# Changing an antibody against carbamate kinase

Target, carbamate kinase: MLEGVAAVIDKDYASSLLARALGADLLLISTAVECAYRNFGRPEQEPLRTITASEGDQLIREGHFAAGSMLPKIRASIEFVRANGGIAIITDPPNITRALRGETGTRIIPD

Starting Fv, with heavy (HC) and light (LC) chains each numbered sequentially: VH: EVQLVESGGGLVQPGGSLRLSCAASGFTFRAFNMNWVRQAPGKGLEWVGFIGFFKLLRTTEYSTSVKGRFTISRDNSKNTLYLQMNSLRAEDTAVYYCARSGDGGSFSFWGQGTLVTVSS VL: DIQMTQSPSSLSASVGDRVTITCRASSSVSTLHWYQQKPGKAPKLLIYDTSRLQSGVPSRFSGSGSGTDYTLTISSLQPEDFATYYCQQSRDGKATFGQGTKLEIK

Computed backbone of the complex, before any changes:
């Protein structure tokens, strides 16, 4: 019945459940930062671009994401991608169009 | 594992039309932006155009040299990228590559190319 | 339209040499990528986002730059590095390549 929903735009983890229930092809998580980072908060911090769901899991295990902010968003993205076979994007509002073009933002894709 | 295979090249007269195909495998085709890039014999690379992955914002962009004459499309159910070329000119003679967009708008994977020759 | 100008257009070098190729944009760009192409083959991505090494590319390749001026460096040239090199920028979904630099064995 809810077939054809192409995208859900969300700021938090709760809407991943909605995106999954609606059968969305894209989960876009709008946040305060342009992308997620490897080694966040450390001198060797660097942007994450395209990662698979499995790579995201590994980065979580290695402690790359802040527990109260980016970690829930990465988890929600992985859960969405695995459940729906869709794509998740994390970026900030000014960069949504660029992220859809692959020019910035973090994309989580199926394994 | 990632494969892009172009087909449909050949000899065509000026003013004619030709449709190229690029068959994709080894990756989730529908998740990626796609490009056509061409190279005239003995010359450098020239970007031809781009098509986005996302259905509701399926934007296309074209180089000024082909805009209005070429049309990029895709069929995600067939994992295939297309280039429709109309009003062909001698300067369109080139090897045409299909390329998958990578991070930063790079081209991370390329096909082997298909030759289009526009000649009387 | 952004024009990308590579220098030099060709050069000769020996195995073991350090080689530097430059790319200049007609206006400031935020990202620049480098490709290697051998005769009869498709291009291969080497460096993306100015300085990030593509998977499987040897560490002797490096990239740097900002604004309008960008550099590809090969720190110790190997026999398999003789090829043509291209820079590429992307902005607003449109891409532009440099004219190419042919690197030949001396």
């Amino acid at each position: 019945m809810l077939e054809g929903v192409a995208a859900v735009i969300d700021k938090d983890y709760a809407s991943s459940l909605l995106a999954r229930a609606l059968g969305a092809d894209l989960l876009l998580i709008s946040t305060a930062v342009e992308c997620a980072y490897r080694n966040f908060g450390r001198p060797e911090q660097e942007p994450l671009r395209t990662i698979t769901a499995s790579e995201g899991d590994q980065l979580i295990r290695e402690g790359h994401f802040a527990a109260g902010s980016m970690l829930p968003k990465i988890r929600a993205s992985i859960e969405f991608v695995r459940a729906n076979g869709g794509i998740a994007i994390i970026t900030d509002p000014p960069n949504i169009t660029r992220a859809l073009r692959g020019e910035t933002g973090t994309r989580i894709i199926p394994d | 594992e990632v494969q892009l295979v172009e087909s449909g090249g050949g000899l065509v007269q000026p003013g004619g039309s030709l449709r190229l195909s690029c068959a994709a495998s080894g990756f989730t085709f529908r998740a990626f932006n796609m490009n056509w890039v061409r190279q005239a014999p003995g010359k450098g690379l020239e970007w031809v155009g781009f098509i986005g992955f996302f259905k509701l914002l399926r934007t296309t962009e074209y180089s000024t040299s082909v805009k209005g004459r070429f049309t990029i499309s895709r069929d995600n159910s067939k994992n295939t990228l297309y280039l429709q070329m109309n009003s062909l000119r001698a300067e369109d003679t080139a090897v045409y590559y299909c390329a998958r967009s990578g991070d930063g708008g790079s081209f991370s994977f390329w096909g082997q190319g298909t030759l289009v020759t526009v000649s009387s | 339209d952004i024009q990308m100008t590579q220098s030099p257009s060709s050069l000769s070098a020996s195995v073991g040499d350090r080689v530097t190729i430059t790319c200049r944009a007609s206006s400031s760009v935020s990202t620049l990528h480098w490709y290697q192409q051998k005769p009869g083959k498709a291009p291969k991505l080497l460096i993306y986002d100015t300085s990030r090494l593509q998977s499987g590319v040897p560490s002797r390749f490096s990239g740097s730059g900002s604004g309008t001026d960008y550099t590809l460096t090969i720190s110790s040239l190997q026999p398999e590095d003789f090829a043509t090199y291209y820079c590429q920028q992307s902005r607003d979904g449109k891409a532009t390549f440099g004219q190419g630099t042919k690197l030949e064995i001396k």

Every structure and binding outcome here is computed rather than measured.

## HC F53Y

Problem: Does adding a hydroxyl to this CDR-H2 ring help?

Solution: The variant underperforms the starting baseline in silico. HC F53 rests against target L100, whereas the tyrosine variant cannot be placed reliably. A hydroxyl may be costly on this nonpolar patch.

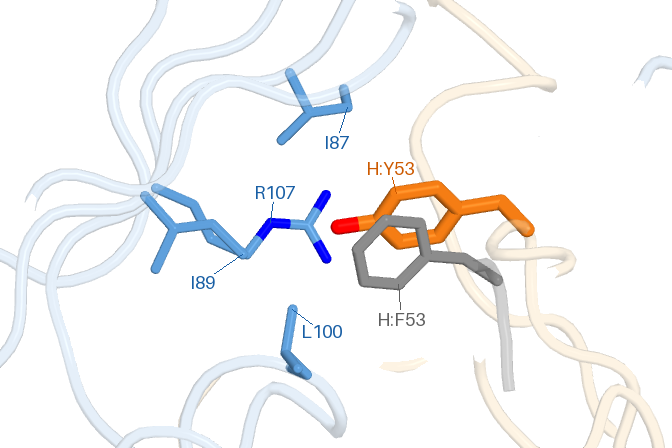
HC F53Y near target I87 and L100, with the old side chain gray, the new orange and target residues blue. Each close-up shows one of several predicted models, with close polar atoms joined by dashes; the description keeps to bonds found in a majority of the models.

## LC T31N

Problem: What does an amide do in CDR-L1?

Solution: Predicted affinity holds about level, so the baseline stays. Unlike threonine, asparagine hydrogen-bonds to the backbone of target E103, but LC D92 loses its salt bridge with target R101, perhaps cancelling the gain.

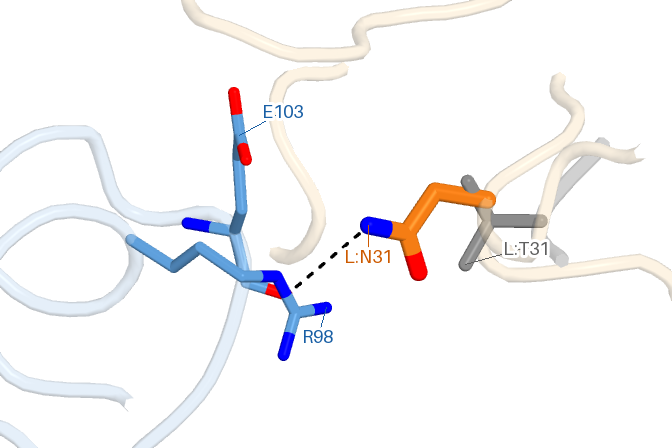
LC T31N near target R98 and E103.

## HC L56R

Problem: How does arginine compare with leucine in CDR-H2?

Solution: The prediction is roughly a tie, and leucine stays. Contact moves from target A6 to G4 and V5, while the bridge from LC D92 to target R101 disappears. This position seems tolerant.

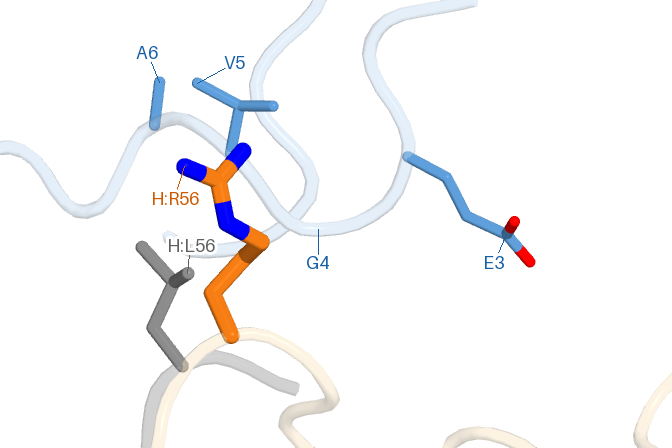
HC L56R near target G4, V5 and A6.

## HC N33M, HC G104S, LC G93D

Problem: How do these changes in CDR-H1, H3 and L3 fare together?

Solution: The variant falls far behind in the prediction, with no dependable bound structure. All three original residues hydrogen-bond to the target's L100–E103 backbone. Disturbing that network may be responsible, though no single change can be blamed.

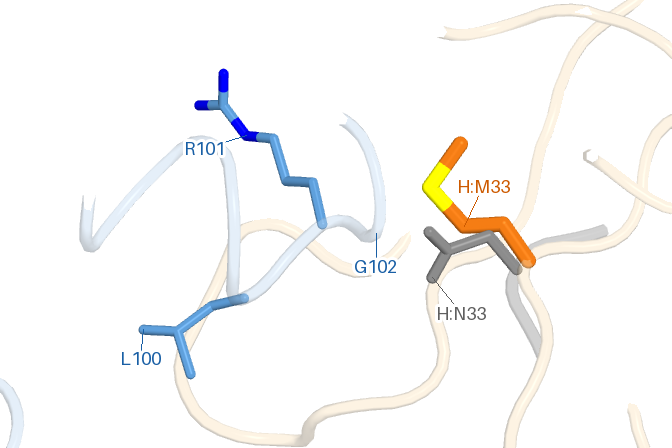
HC N33M near target L100, R101 and G102.

## HC F54S, HC G104L, LC T31N

Problem: What follows from shrinking a CDR-H2 residue, enlarging one in CDR-H3 and revisiting the CDR-L1 asparagine?

Solution: Predicted affinity rises, and this becomes the baseline. HC S54 gives up most of phenylalanine's contact with target A6, A7, L26 and L100, while HC L56 moves against A7 and L100. HC L104 keeps the backbone bond to target G102 and adds packing against R49. LC N31, neutral on its own earlier, only grazes the target. The credit cannot be divided.

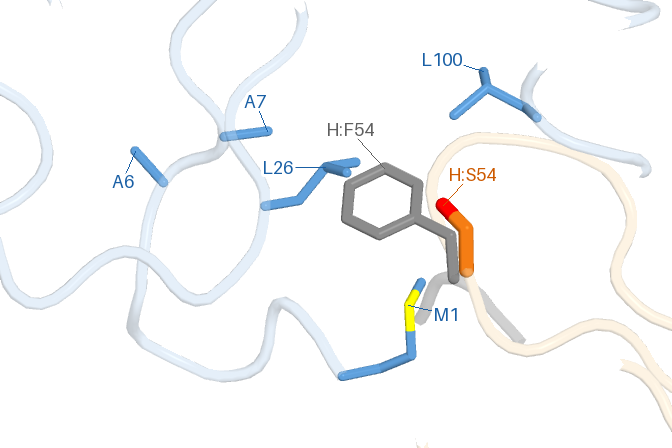
HC F54S near target A6, A7, L26 and L100.

## LC S30H, LC D92N

Problem: What happens with a ring in CDR-L1 and one less charge in CDR-L3?

Solution: The pair outperforms the baseline in silico and is carried forward. Histidine lies against target R98, which serine did not engage. LC N92 keeps the backbone bond to target E103 but loses the salt bridge with R101, which framework residue HC E61 takes over. HC S54 also bonds to target D25. Removing an acid near E103 may contribute.

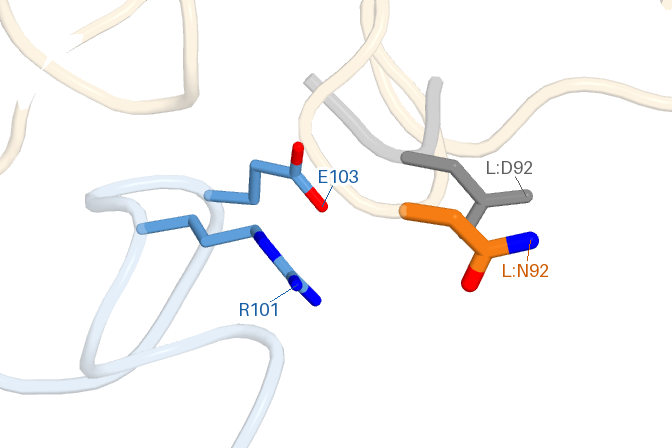
LC D92N near target R101 and E103.

## HC L104K

Problem: Can lysine replace this CDR-H3 leucine?

Solution: Predicted affinity falls sharply, and the complex becomes uncertain. Leucine leans against target R49, so lysine would probably bring two positive charges together.

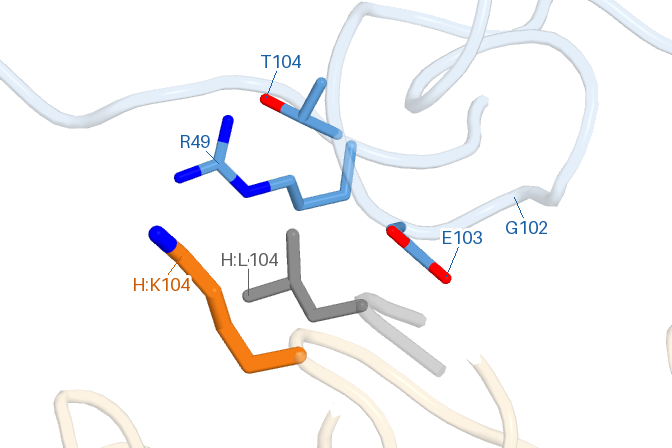
HC L104K near target R49 and G102.

## HC S101Q

Problem: What does a longer polar side chain do in CDR-H3?

Solution: It is predicted to boost binding greatly and joins the baseline. Serine has no lasting contact, but glutamine hydrogen-bonds to the backbone of target R101 and rests against G102. Its reach apparently outweighs the lost backbone bond between HC L104 and target G102.

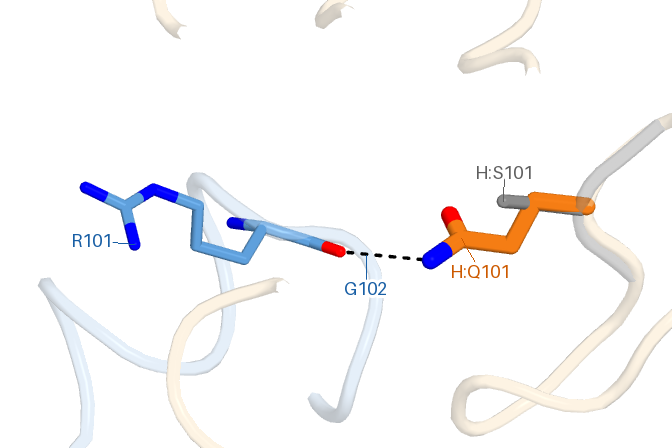
HC S101Q near target R101 and G102.

## LC G93D

Problem: How does this CDR-L3 aspartate fare alone?

Solution: The variant is a far poorer predicted binder. Aspartate forms a salt bridge with target R101, but sits near the like charge of E103 and loses glycine's backbone bond to it. HC E61 also loses its bridge to R101, so one ion pair seems merely to displace another.

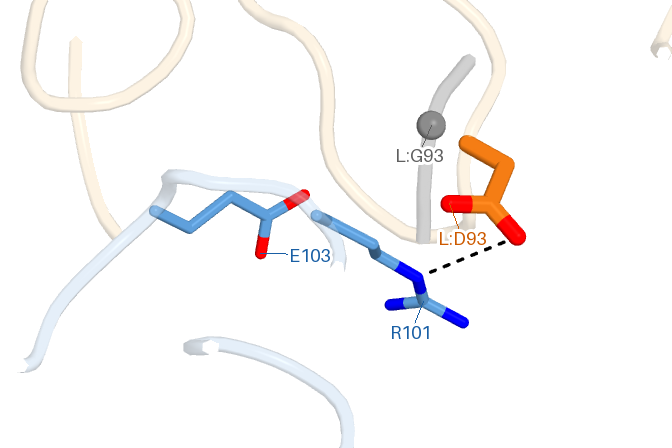
LC G93D near target R101 and E103.

## HC F53M, LC S90T

Problem: What comes of methionine in CDR-H2 with threonine in CDR-L3?

Solution: The variant comes out behind in the prediction. HC F53 now touches target L26 and I87, whereas methionine keeps only I87. Either residue at LC 90 contacts target E103. Lost nonpolar packing is a plausible cause, though not isolated.

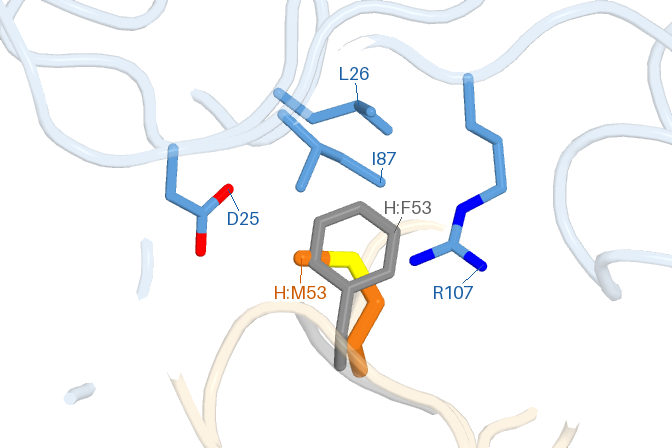
HC F53M near target L26 and I87.

## HC R30Q, HC G102D, HC D103R

Problem: How does rearranging charges in CDR-H1 and H3 turn out?

Solution: It is predicted to diminish binding severely, and no trustworthy complex emerges. In the baseline, HC R30 bonds to the backbone of target G85, HC G102 skims target G102, and HC D103 engages target R49 and T50. Arginine at HC 103 may repel R49.

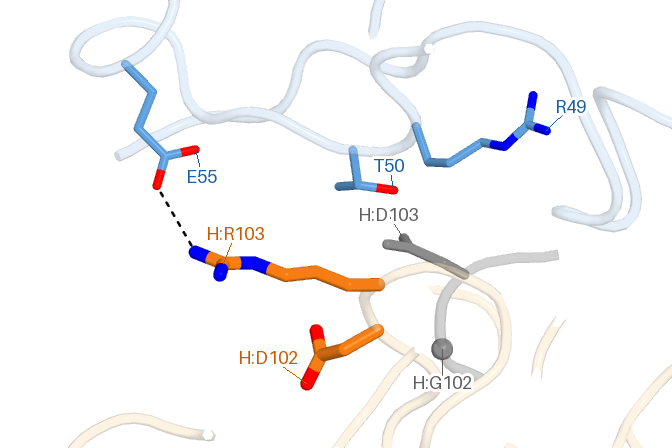
HC D103R and G102D near target R49 and T50.

## HC D103E, HC L104D, LC R91G

Problem: What about two CDR-H3 acids with a glycine in CDR-L3?

Solution: The variant underperforms badly in silico. HC E103 adds a backbone bond to target T50, HC D104 forms a salt bridge with target R49, and LC 91 stays peripheral. Elsewhere, contacts from HC F50 and E61 to target R101 vanish, as does HC S54's bond to target D25. Those losses may outweigh the local gains.

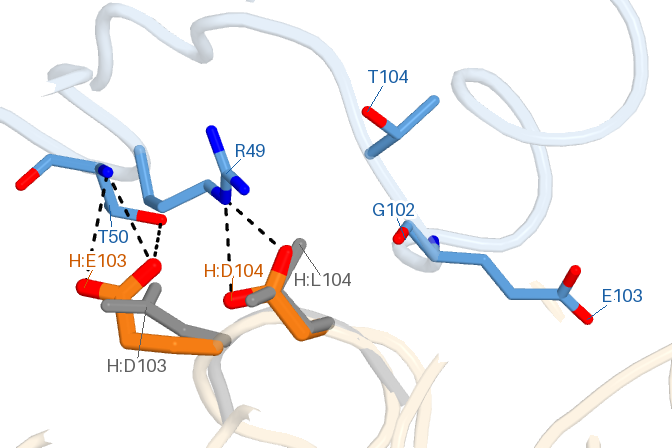
HC D103E and L104D near target R49, T50 and G102.

## HC F50I, HC G105N, LC N92F

Problem: How do these changes in CDR-H2, H3 and L3 combine?

Solution: Predicted affinity drops steeply. Isoleucine loses HC F50's contact with target R101, and LC F92 loses backbone bonds to target R101 and E103. HC N105 trades glycine's bond to target G102 for one to R101's backbone, while HC Q101 loses its own, suggesting competition.

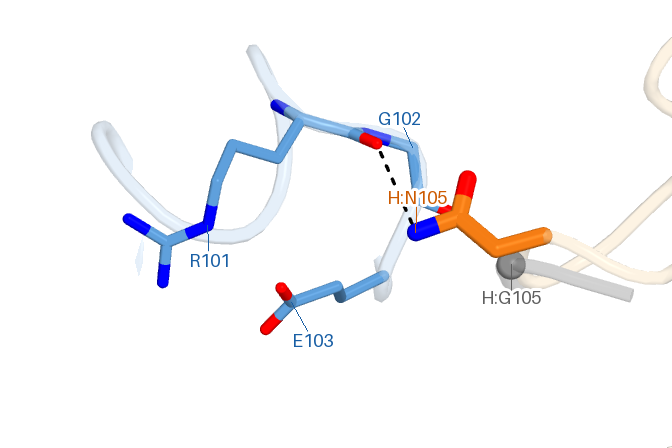
HC G105N near target R101 and G102.

## HC R30L, HC Q101K, LC R91Y

Problem: What results from leucine in CDR-H1, lysine in CDR-H3 and tyrosine in CDR-L3?

Solution: This is a much poorer predicted binder. HC L30 loses the hydrogen bond to target G85, and HC K101 only brushes target R101, giving up glutamine's bond. LC 91 remains marginal. The two heavy-chain losses are the likeliest explanation.

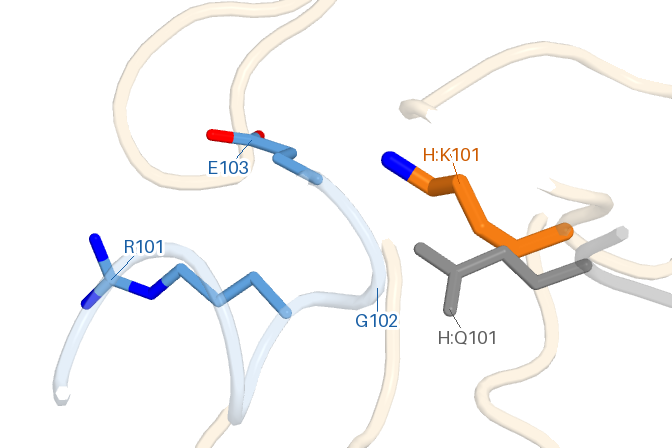
HC Q101K near target R101, G102 and E103.

## HC R30S, HC L104K, LC N92Q

Problem: Does the CDR-H3 lysine behave differently alongside changes in CDR-H1 and L3?

Solution: The variant lands far behind in the prediction, without a reliable placement. The original residues contact target G85, R49, and R101 and E103, respectively. Lysine was already damaging alone, so little is learned about its companions.

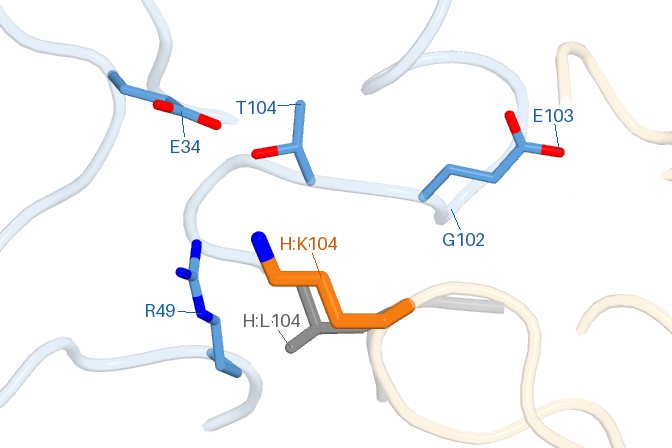
HC L104K near target R49 and G102, with the variant overlaid on the earlier design's pose.

## HC D103R, LC N92G

Problem: What does reversing a CDR-H3 charge do alongside glycine in CDR-L3?

Solution: The pair is predicted to diminish binding greatly, leaving the complex unresolved. Arginine replaces an acid that bonds to target T50 beside R49, and glycine might loosen the loop holding target R101 and E103.

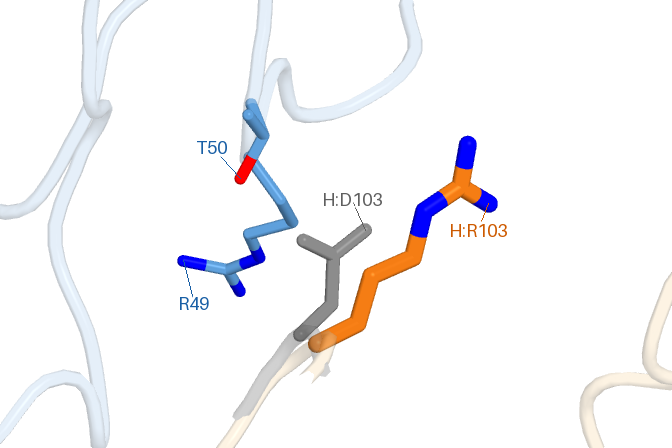
HC D103R near target R49 and T50, with the variant overlaid on the earlier design's pose.

## HC F50W, LC G93S

Problem: Is there room for larger residues in CDR-H2 and L3?

Solution: The variant strongly underperforms in silico. Tryptophan still meets target R101, and serine adds a hydrogen bond to it while keeping the backbone bond to E103. However, HC E61's salt bridge and HC Q101's contact with target G102 disappear, as with LC G93D. A side chain at LC 93 may crowd this site.

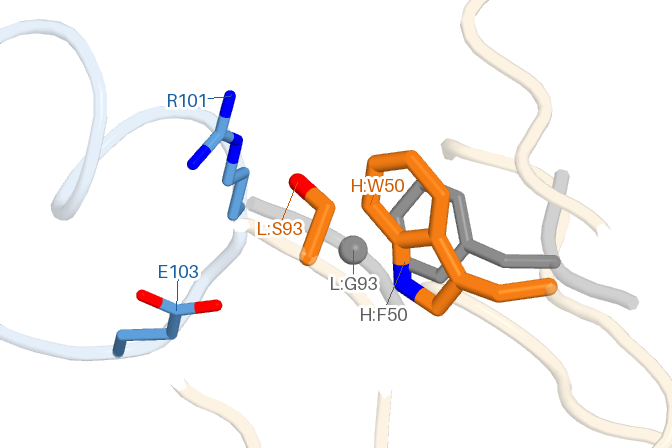
LC G93S and HC F50W near target R101 and E103.

## HC F53W, HC D103S

Problem: What about a larger CDR-H2 ring with a smaller CDR-H3 residue?

Solution: Predicted affinity falls a long way, and the binding arrangement is uncertain. Tryptophan may not fit where phenylalanine meets target L26 and I87, and serine removes the acid beside target R49. Either could be responsible.

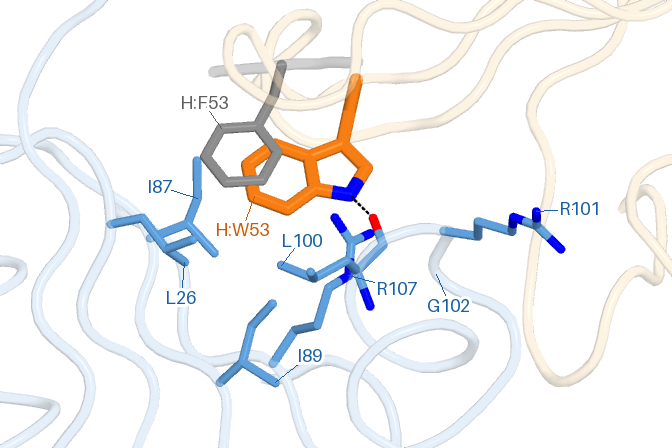
HC F53W near target L26, I87 and L100.

## The resulting design

The best design carries HC F54S, S101Q and G104L with LC S30H, T31N and D92N. It is a far better predicted binder than the start, with a confidently modelled interface.

Final sequence: VH: EVQLVESGGGLVQPGGSLRLSCAASGFTFRAFNMNWVRQAPGKGLEWVGFIGFSKLLRTTEYSTSVKGRFTISRDNSKNTLYLQMNSLRAEDTAVYYCARQGDLGSFSFWGQGTLVTVSS VL: DIQMTQSPSSLSASVGDRVTITCRASSSVHNLHWYQQKPGKAPKLLIYDTSRLQSGVPSRFSGSGSGTDYTLTISSLQPEDFATYYCQQSRNGKATFGQGTKLEIK

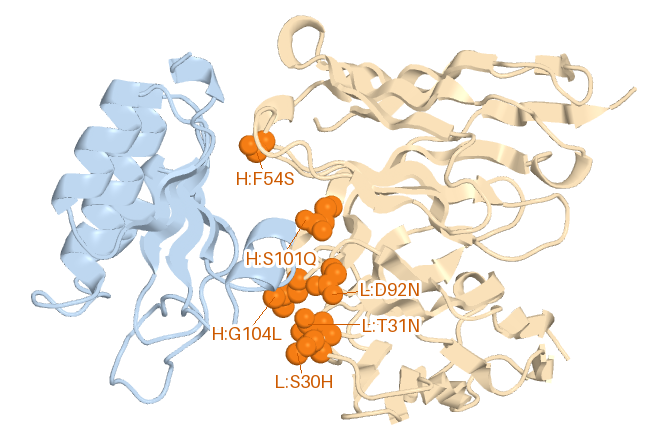
The whole final complex, with the target pale blue, the binder pale orange and side chains that differ from the start as orange spheres.

## What this target wants

The predictions favor hydrogen bonds to the backbone of target R101–E103, supplied by HC N33, Q101 and G105 and LC N92 and G93. Glutamine at HC 101 is the clearest single gain. Target R101's side chain appears well served by the ring of HC F50 and the acid of HC E61, with glycine left at LC 93.

Around this center, they favor phenylalanine at HC 53 against target L26 and I87, and aspartate at HC 103 with leucine at HC 104 beside target R49 and T50. HC R30 bonds to target G85, HC S54 to target D25, and LC H30 and N31 meet target R98, although these preferences rest on combined changes.

The predictions disfavor positive charge near target R49, a hydroxyl on the HC 53 ring and side chains at LC 93. An added salt bridge or hydrogen bond offers no assurance when existing contacts give way to it.